Substitutions in a minibinder against CheW

The target is the purine-binding chemotaxis protein CheW from Desulfolutivibrio: MLFVVFTADGNRYALPVGCVREITPVVVFREFPGAPGYVRGIMNYRGEVAPVIDLTVLLAGRPSRRLLSTRIIVTDHAGADGQAHALGLVAEQVTDTAMAAPGDVQPPGIEVESAPYLTGLILDRQGLVQVVDPARILPMSLRETLFCAAREAPEAREAPEAADAP

The starting design is an 88-residue minibinder: GKEEKERKEKREKLLEILDKYFSFYMHIALKILRDKEKGEFDKEEIRKFLLNFLNFLEEFEEFEDDFEEVIKDFKNLFKFMSRLLRAR

Predicted structure:
Amino acid sequence: MLFVVFTADGNRYALPVGCVREITPVVVFREFPGAPGYVRGIMNYRGEVAPVIDLTVLLAGRPSRRLLSTRIIVTDHAGADGQAHALGLVAEQVTDTAMAAPGDVQPPGIEVESAPYLTGLILDRQGLVQVVDPARILPMSLRETLFCAAREAPEAREAPEAADAP
Amino acid sequence: GKEEKERKEKREKLLEILDKYFSFYMHIALKILRDKEKGEFDKEEIRKFLLNFLNFLEEFEEFEDDFEEVIKDFKNLFKFMSRLLRAR
């Protein structure tokens, strides 16, 4: 299995490539009142309104910095209606990869109740990497609210496409 | 003064351009990851692309005074893509 790796406060974290739809620049967010602090708001993603989570807030207790390597990792989620919905994850230093056989992903080394989104551990040549499951970040009730609101929003402008280059 | 304002505006425009290039190379890096996972990986095509990326980086090293962190981010992305060529 291949993973995208990012870093928060010197700790390495991974997302399976299979759940990643796209990695985009950070865009302007609209705030969503009443959401937990790690929910930055909603964004327009290719005409779809999508919730945005700041993983640096979630994992390190501070907002993501405006680095060039700070990106939005767009992931797929199954909604209550059985359709795939976009979820944006802001992460710093999205500049690495990891590989592990499925049997080599170890159980998490921390209490699941305090961080249910940390679902596995990989040990590679660079050290420890913690696997994040984006589907476990939001409580069930908040998922329904945020994805329901995203569906009902008027058509939004498309997300920026990749930059032109040779 | 006026000179400092113009230099700040020029720097901001360059950072916007660099962000577009970073987004482009990140898009390609993710595509390569997916192709590798599917067994559709073409090492020679990726090698040619990395040579173009390296030429891009060399052009910016001449103007590096204020952009060390940006260039570090691009170099880390280049290393990311280069590791994919070492696949077994």

The site runs across the target's strands at L2–V4, V20–T24 and V94–M99, with V17 nearby and a loop carrying L68 and S69 beside R71. The binder meets it with helices 1 and 3, and initially also touches the target's C-terminal tail. All structures and binding outcomes here are computed predictions, and none has been measured.

The first step makes the binder substitutions K20H, L30V and R83K, and predicted binding goes down. L30 lies against the target's V20, E22 and I23, whereas the shorter valine reaches only I23. H20 loses the tail contact with target A163, while K83 keeps the salt bridge to target D96 and adds a hydrogen bond to the T97 backbone. Thinner packing at position 30 is a plausible cause, and the starting design remains the running best.

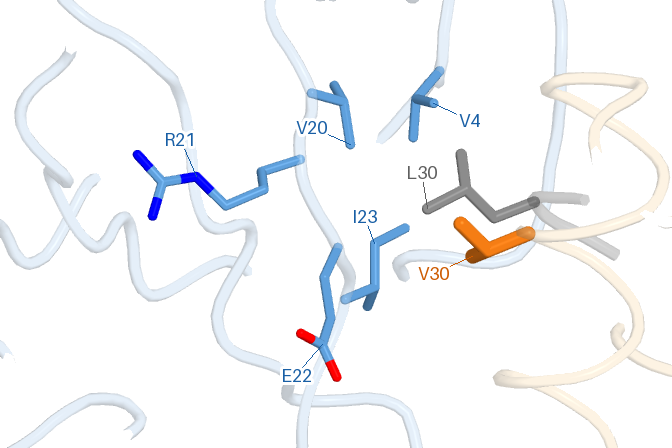
L30V beside target V20, E22 and I23, with the old side chain gray, the new one orange and target residues blue. Here and below, any dashes link polar atoms that lie close in one sampled model; the text follows the consensus of the predictions, so the two can differ.

After F22I, F80L and R83G, the binder is expected to lose much of its affinity. No reliable placement emerges, so only the old contacts can be read: F22 against target L68, S69 and R71, F80 across T95–T97, and R83 paired with D96. Shrinking both rings and removing the charge probably weakens both helices' hold. The set is dropped.

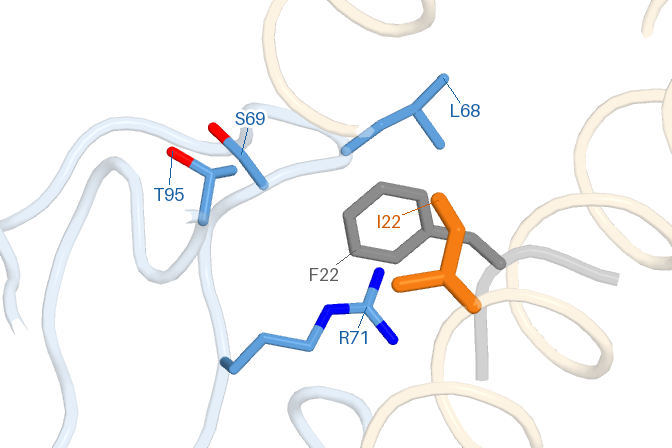
F22I with target L68, S69, R71 and T95.

H27K with L33M is worth a look because it improves predicted binding. L33 touches target L2 and V17, and the longer, flexible methionine adds F3 and V4, apparently filling this hydrophobic patch more fully. Binder E37 also settles against L2 and V17. K27 gives up histidine's contact with target A162 and finds no steady partner, so M33 is the likelier contributor. This becomes the running best.

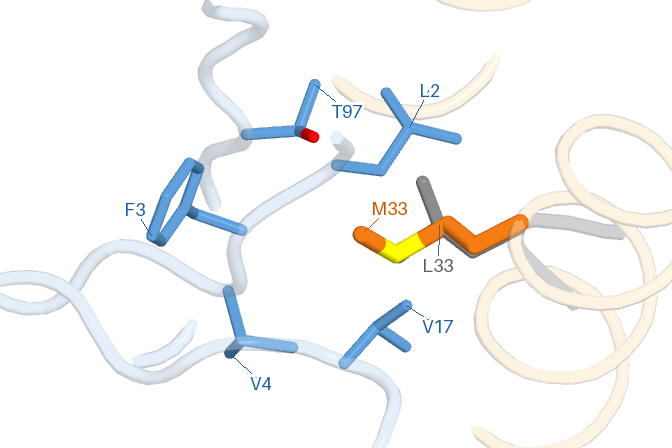
L33M with target L2, F3, V4 and V17.

For L18I, M26W and N76H, the predicted direction is downward. W26 extends methionine's contacts with target I23 and V94 to V4, T95 and T97, and hydrogen bonds to the V94 backbone. But the binder shifts, and its D19 and D73 lose their packing against target L68. H76 only grazes T95, and position 18 stays marginal. The large ring may win local contacts at the expense of the overall fit. None is kept.

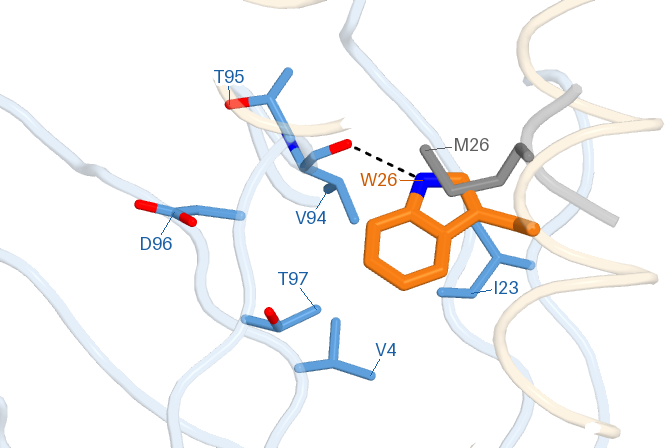
M26W with target V4, I23 and V94–T97.

With F22A, L30F and R34E, expected affinity falls far below the running best, and the complex cannot be modelled with confidence. Alanine removes the ring beside target L68, and phenylalanine may crowd I23. Glutamate cannot donate the hydrogen bonds that R34 makes to the target backbone at V20 and R21. Any of these could be responsible, and all are discarded.

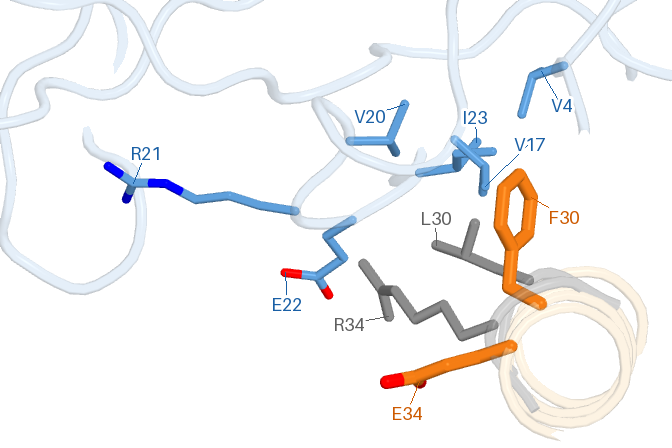
L30F and R34E laid onto the earlier design's pose, near target V17 and V20–I23.

The step combining R34K, F80M and R86E strengthens predicted binding. K34 keeps the backbone hydrogen bond to target V20 and leans on V17, and M80 covers the same T95–T97 stretch as phenylalanine. Position 86 has no steady contact either way. Binder K36 gains target M99, while M33 loses F3 and E37 loses V17. These small trades do not clearly explain the gain, but all three substitutions carry forward.

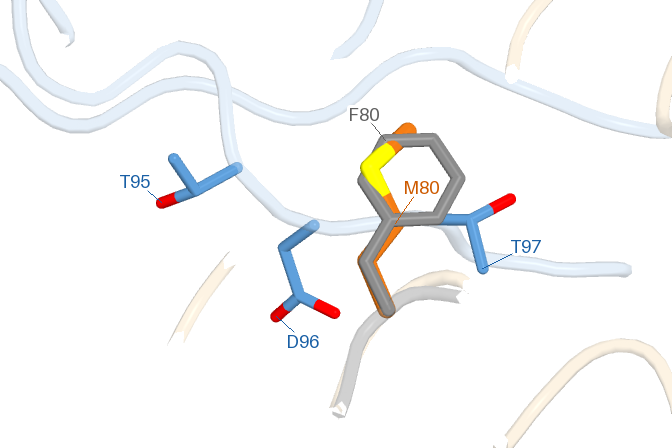
F80M with target T95, D96 and T97.

Y21A, N76R and R83K leave predicted binding about level. Position 21 by now has no steady target contact, and R76 rests on target T95 as asparagine does. K83 preserves arginine's salt bridge to D96, hydrogen bond to the T97 backbone and closeness to the like-charged R12, adding some packing against T97. With the interface so similar, the running best stands.

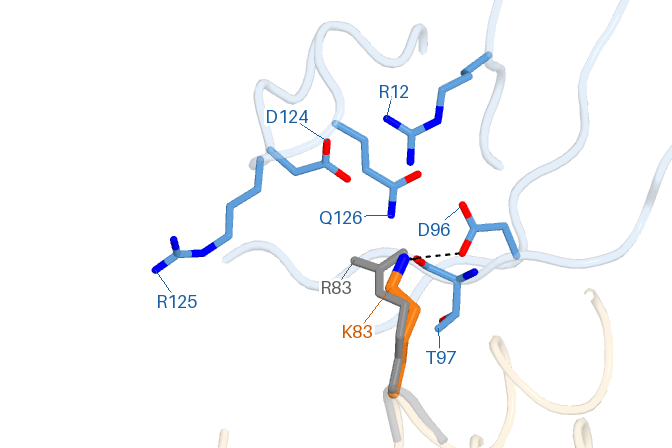
R83K with target R12, D96 and T97.

After D19L, F74M and R83K, the binder shows a predicted loss of affinity. L19 and M74 both still touch target L68, but leucine cannot form aspartate's salt bridge with R71. K83 makes the same contacts as in the previous step, which points toward the lost charge pair or the missing ring at 74. The set is not retained.

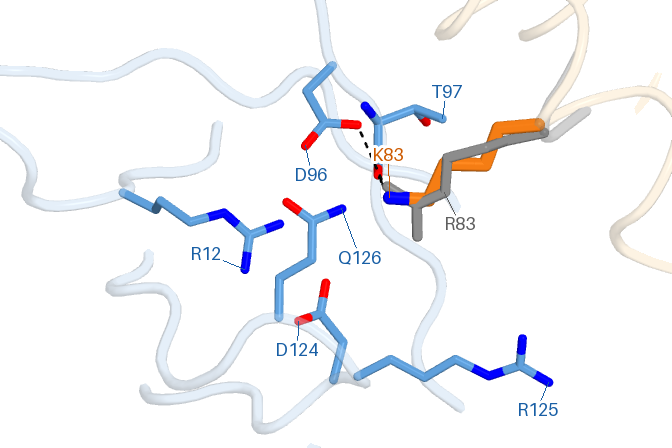
R83K with target D96, T97 and nearby R12.

K27A, M33Y and M80K together sharply impair predicted binding, leaving no dependable model of the complex. K27 has no steady contact to lose. Tyrosine, however, brings a rigid ring with a polar tip to target L2, V4 and V17, and lysine puts a charge where methionine lies over T95–T97. Either could disrupt the fit, and the running best is unchanged.

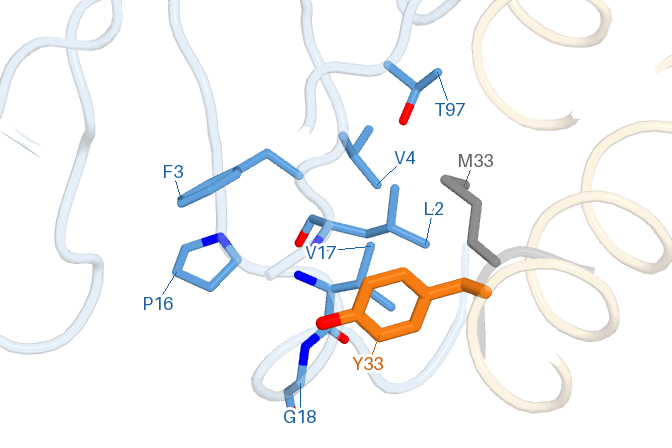
M33Y laid onto the earlier design's pose, near target L2, V4 and V17.

For Y21I, F22T and R83V, predicted binding drops steeply, and the binder's position is uncertain. Threonine is probably too small to replace F22 against target L68, S69 and R71, and valine cannot pair with D96. Every replacement of F22 so far accompanies a large loss, though always alongside other substitutions. These are dropped too.

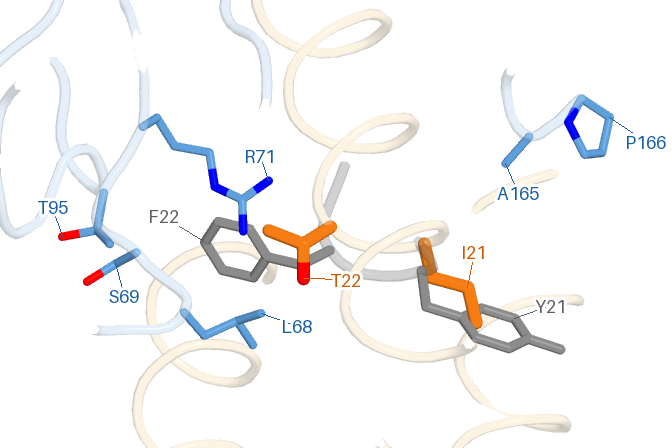
F22T and Y21I with target L68, S69, R71, A165 and P166.

After K27F, M33Y and R83S, expected affinity is far lower, again without a trustworthy arrangement. Serine gives up the salt bridge to target D96. Tyrosine at 33 recurs with different companions, strengthening the suspicion that it fits poorly against L2, V4 and V17. Nothing carries forward.

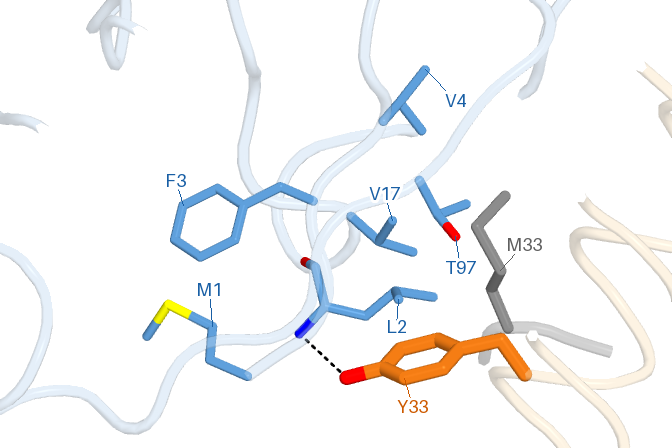
M33Y with target M1–V4, V17 and T97.

K20I with S23E weakens predicted binding. Position 20 makes no steady contact before or after. S23 hydrogen bonds to target R71, whereas glutamate loses that bond, touches P25 and comes close to the target's E22. Repulsion between the two acids is a reasonable explanation, and binder D73 also loses its hydrogen bond to the L68 backbone. The pair is set aside.

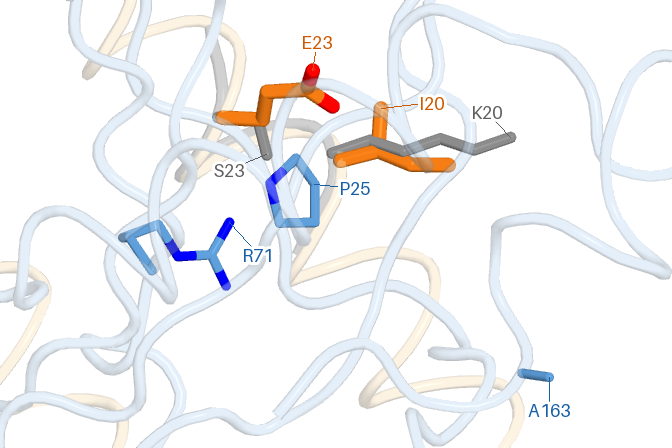
S23E and K20I with target P25, R71 and A163.

For S23D, R83K and A87M, the predicted direction is upward. A87 has no steady contact, but methionine reaches target L2, T97, A98 and M99, extending the interface. D23 also trades the R71 bond for contact with P25, yet this shorter acid shows no close approach to E22, and binder K27 now forms a salt bridge with E22 and a hydrogen bond to the I23 backbone. R83K has appeared in level and losing steps, so M87 and the K27 contacts look like better explanations. This becomes the running best.

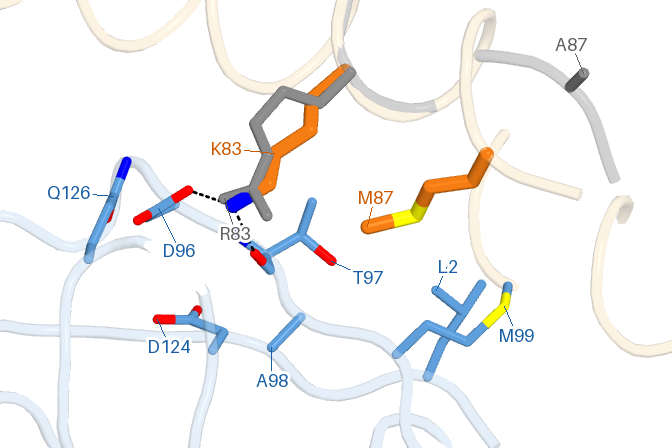
R83K and A87M with target L2 and D96–M99.

With M26L, D65E and M80W, predicted affinity falls below the running best. L26 keeps target I23 but exchanges V94 for R71, and position 65 stays out of contact. W80 adds V94, while binder L84 and M87 lose L2 and K36 loses M99. The bulkier ring may lift the end of helix 3 away from the target. The set is dropped.

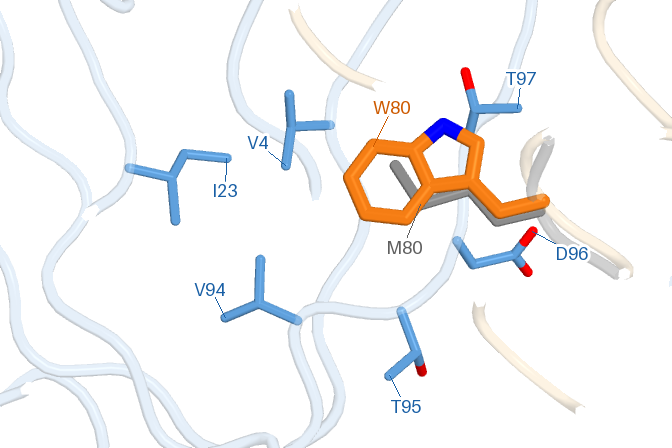
M80W with target V4, I23 and V94–T97.

L30P, M33F and V70I greatly reduce predicted binding, and no convincing complex forms. Proline is likely to distort helix 1 where L30 meets target V20, E22 and I23, and phenylalanine brings another ring to position 33. The effect of enlarging V70 beside target L68 cannot be separated from these. None is kept.

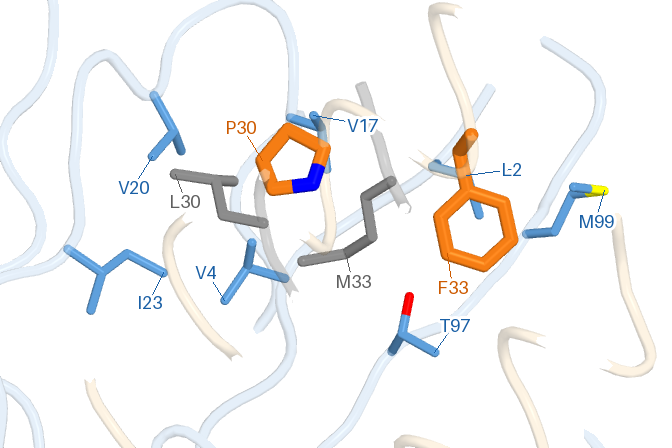
M33F and L30P laid onto the earlier design's pose, near target L2, V4, V17, V20 and I23.

The best design overall carries S23D, H27K, L33M, R34K, F80M, R83K, R86E and A87M. It is predicted to bind far better than the start, with a confidently modelled interface: GKEEKERKEKREKLLEILDKYFDFYMKIALKIMKDKEKGEFDKEEIRKFLLNFLNFLEEFEEFEDDFEEVIKDFKNLFKMMSKLLEMR

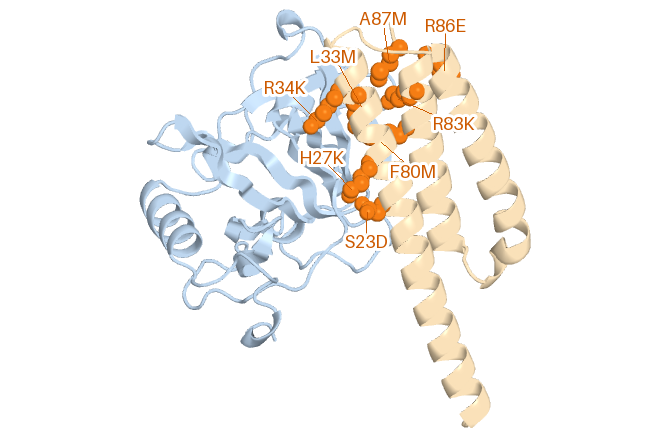
The whole final complex, with the target pale blue, the binder pale orange and side chains that differ from the start as orange spheres.

Since no substitution is tested alone, the preferences by position are inferences. The predictions favor flexible hydrophobic side chains over the target's strands: methionine at binder position 33 for L2, V4 and V17, at 26 for I23 and V94, at 80 for T95–T97, and at 87 for L2 and T97–M99. They also favor keeping the binder's L30 against I23, and its F22 and F74 against L68.

Around this packing, the favored polar contacts are binder D19 with target R71, K27 with E22, and lysine or arginine at 83 with D96. Binder K34 donates hydrogen bonds to the target backbone at V20 and R21, and D73 bonds to the L68–S69 loop. The predictions argue against smaller residues at 22, rings at 33, tryptophan at 26 or 80, lysine at 80, glutamate at 23 or 34, proline within helix 1, and losing the charge at 19 or 83.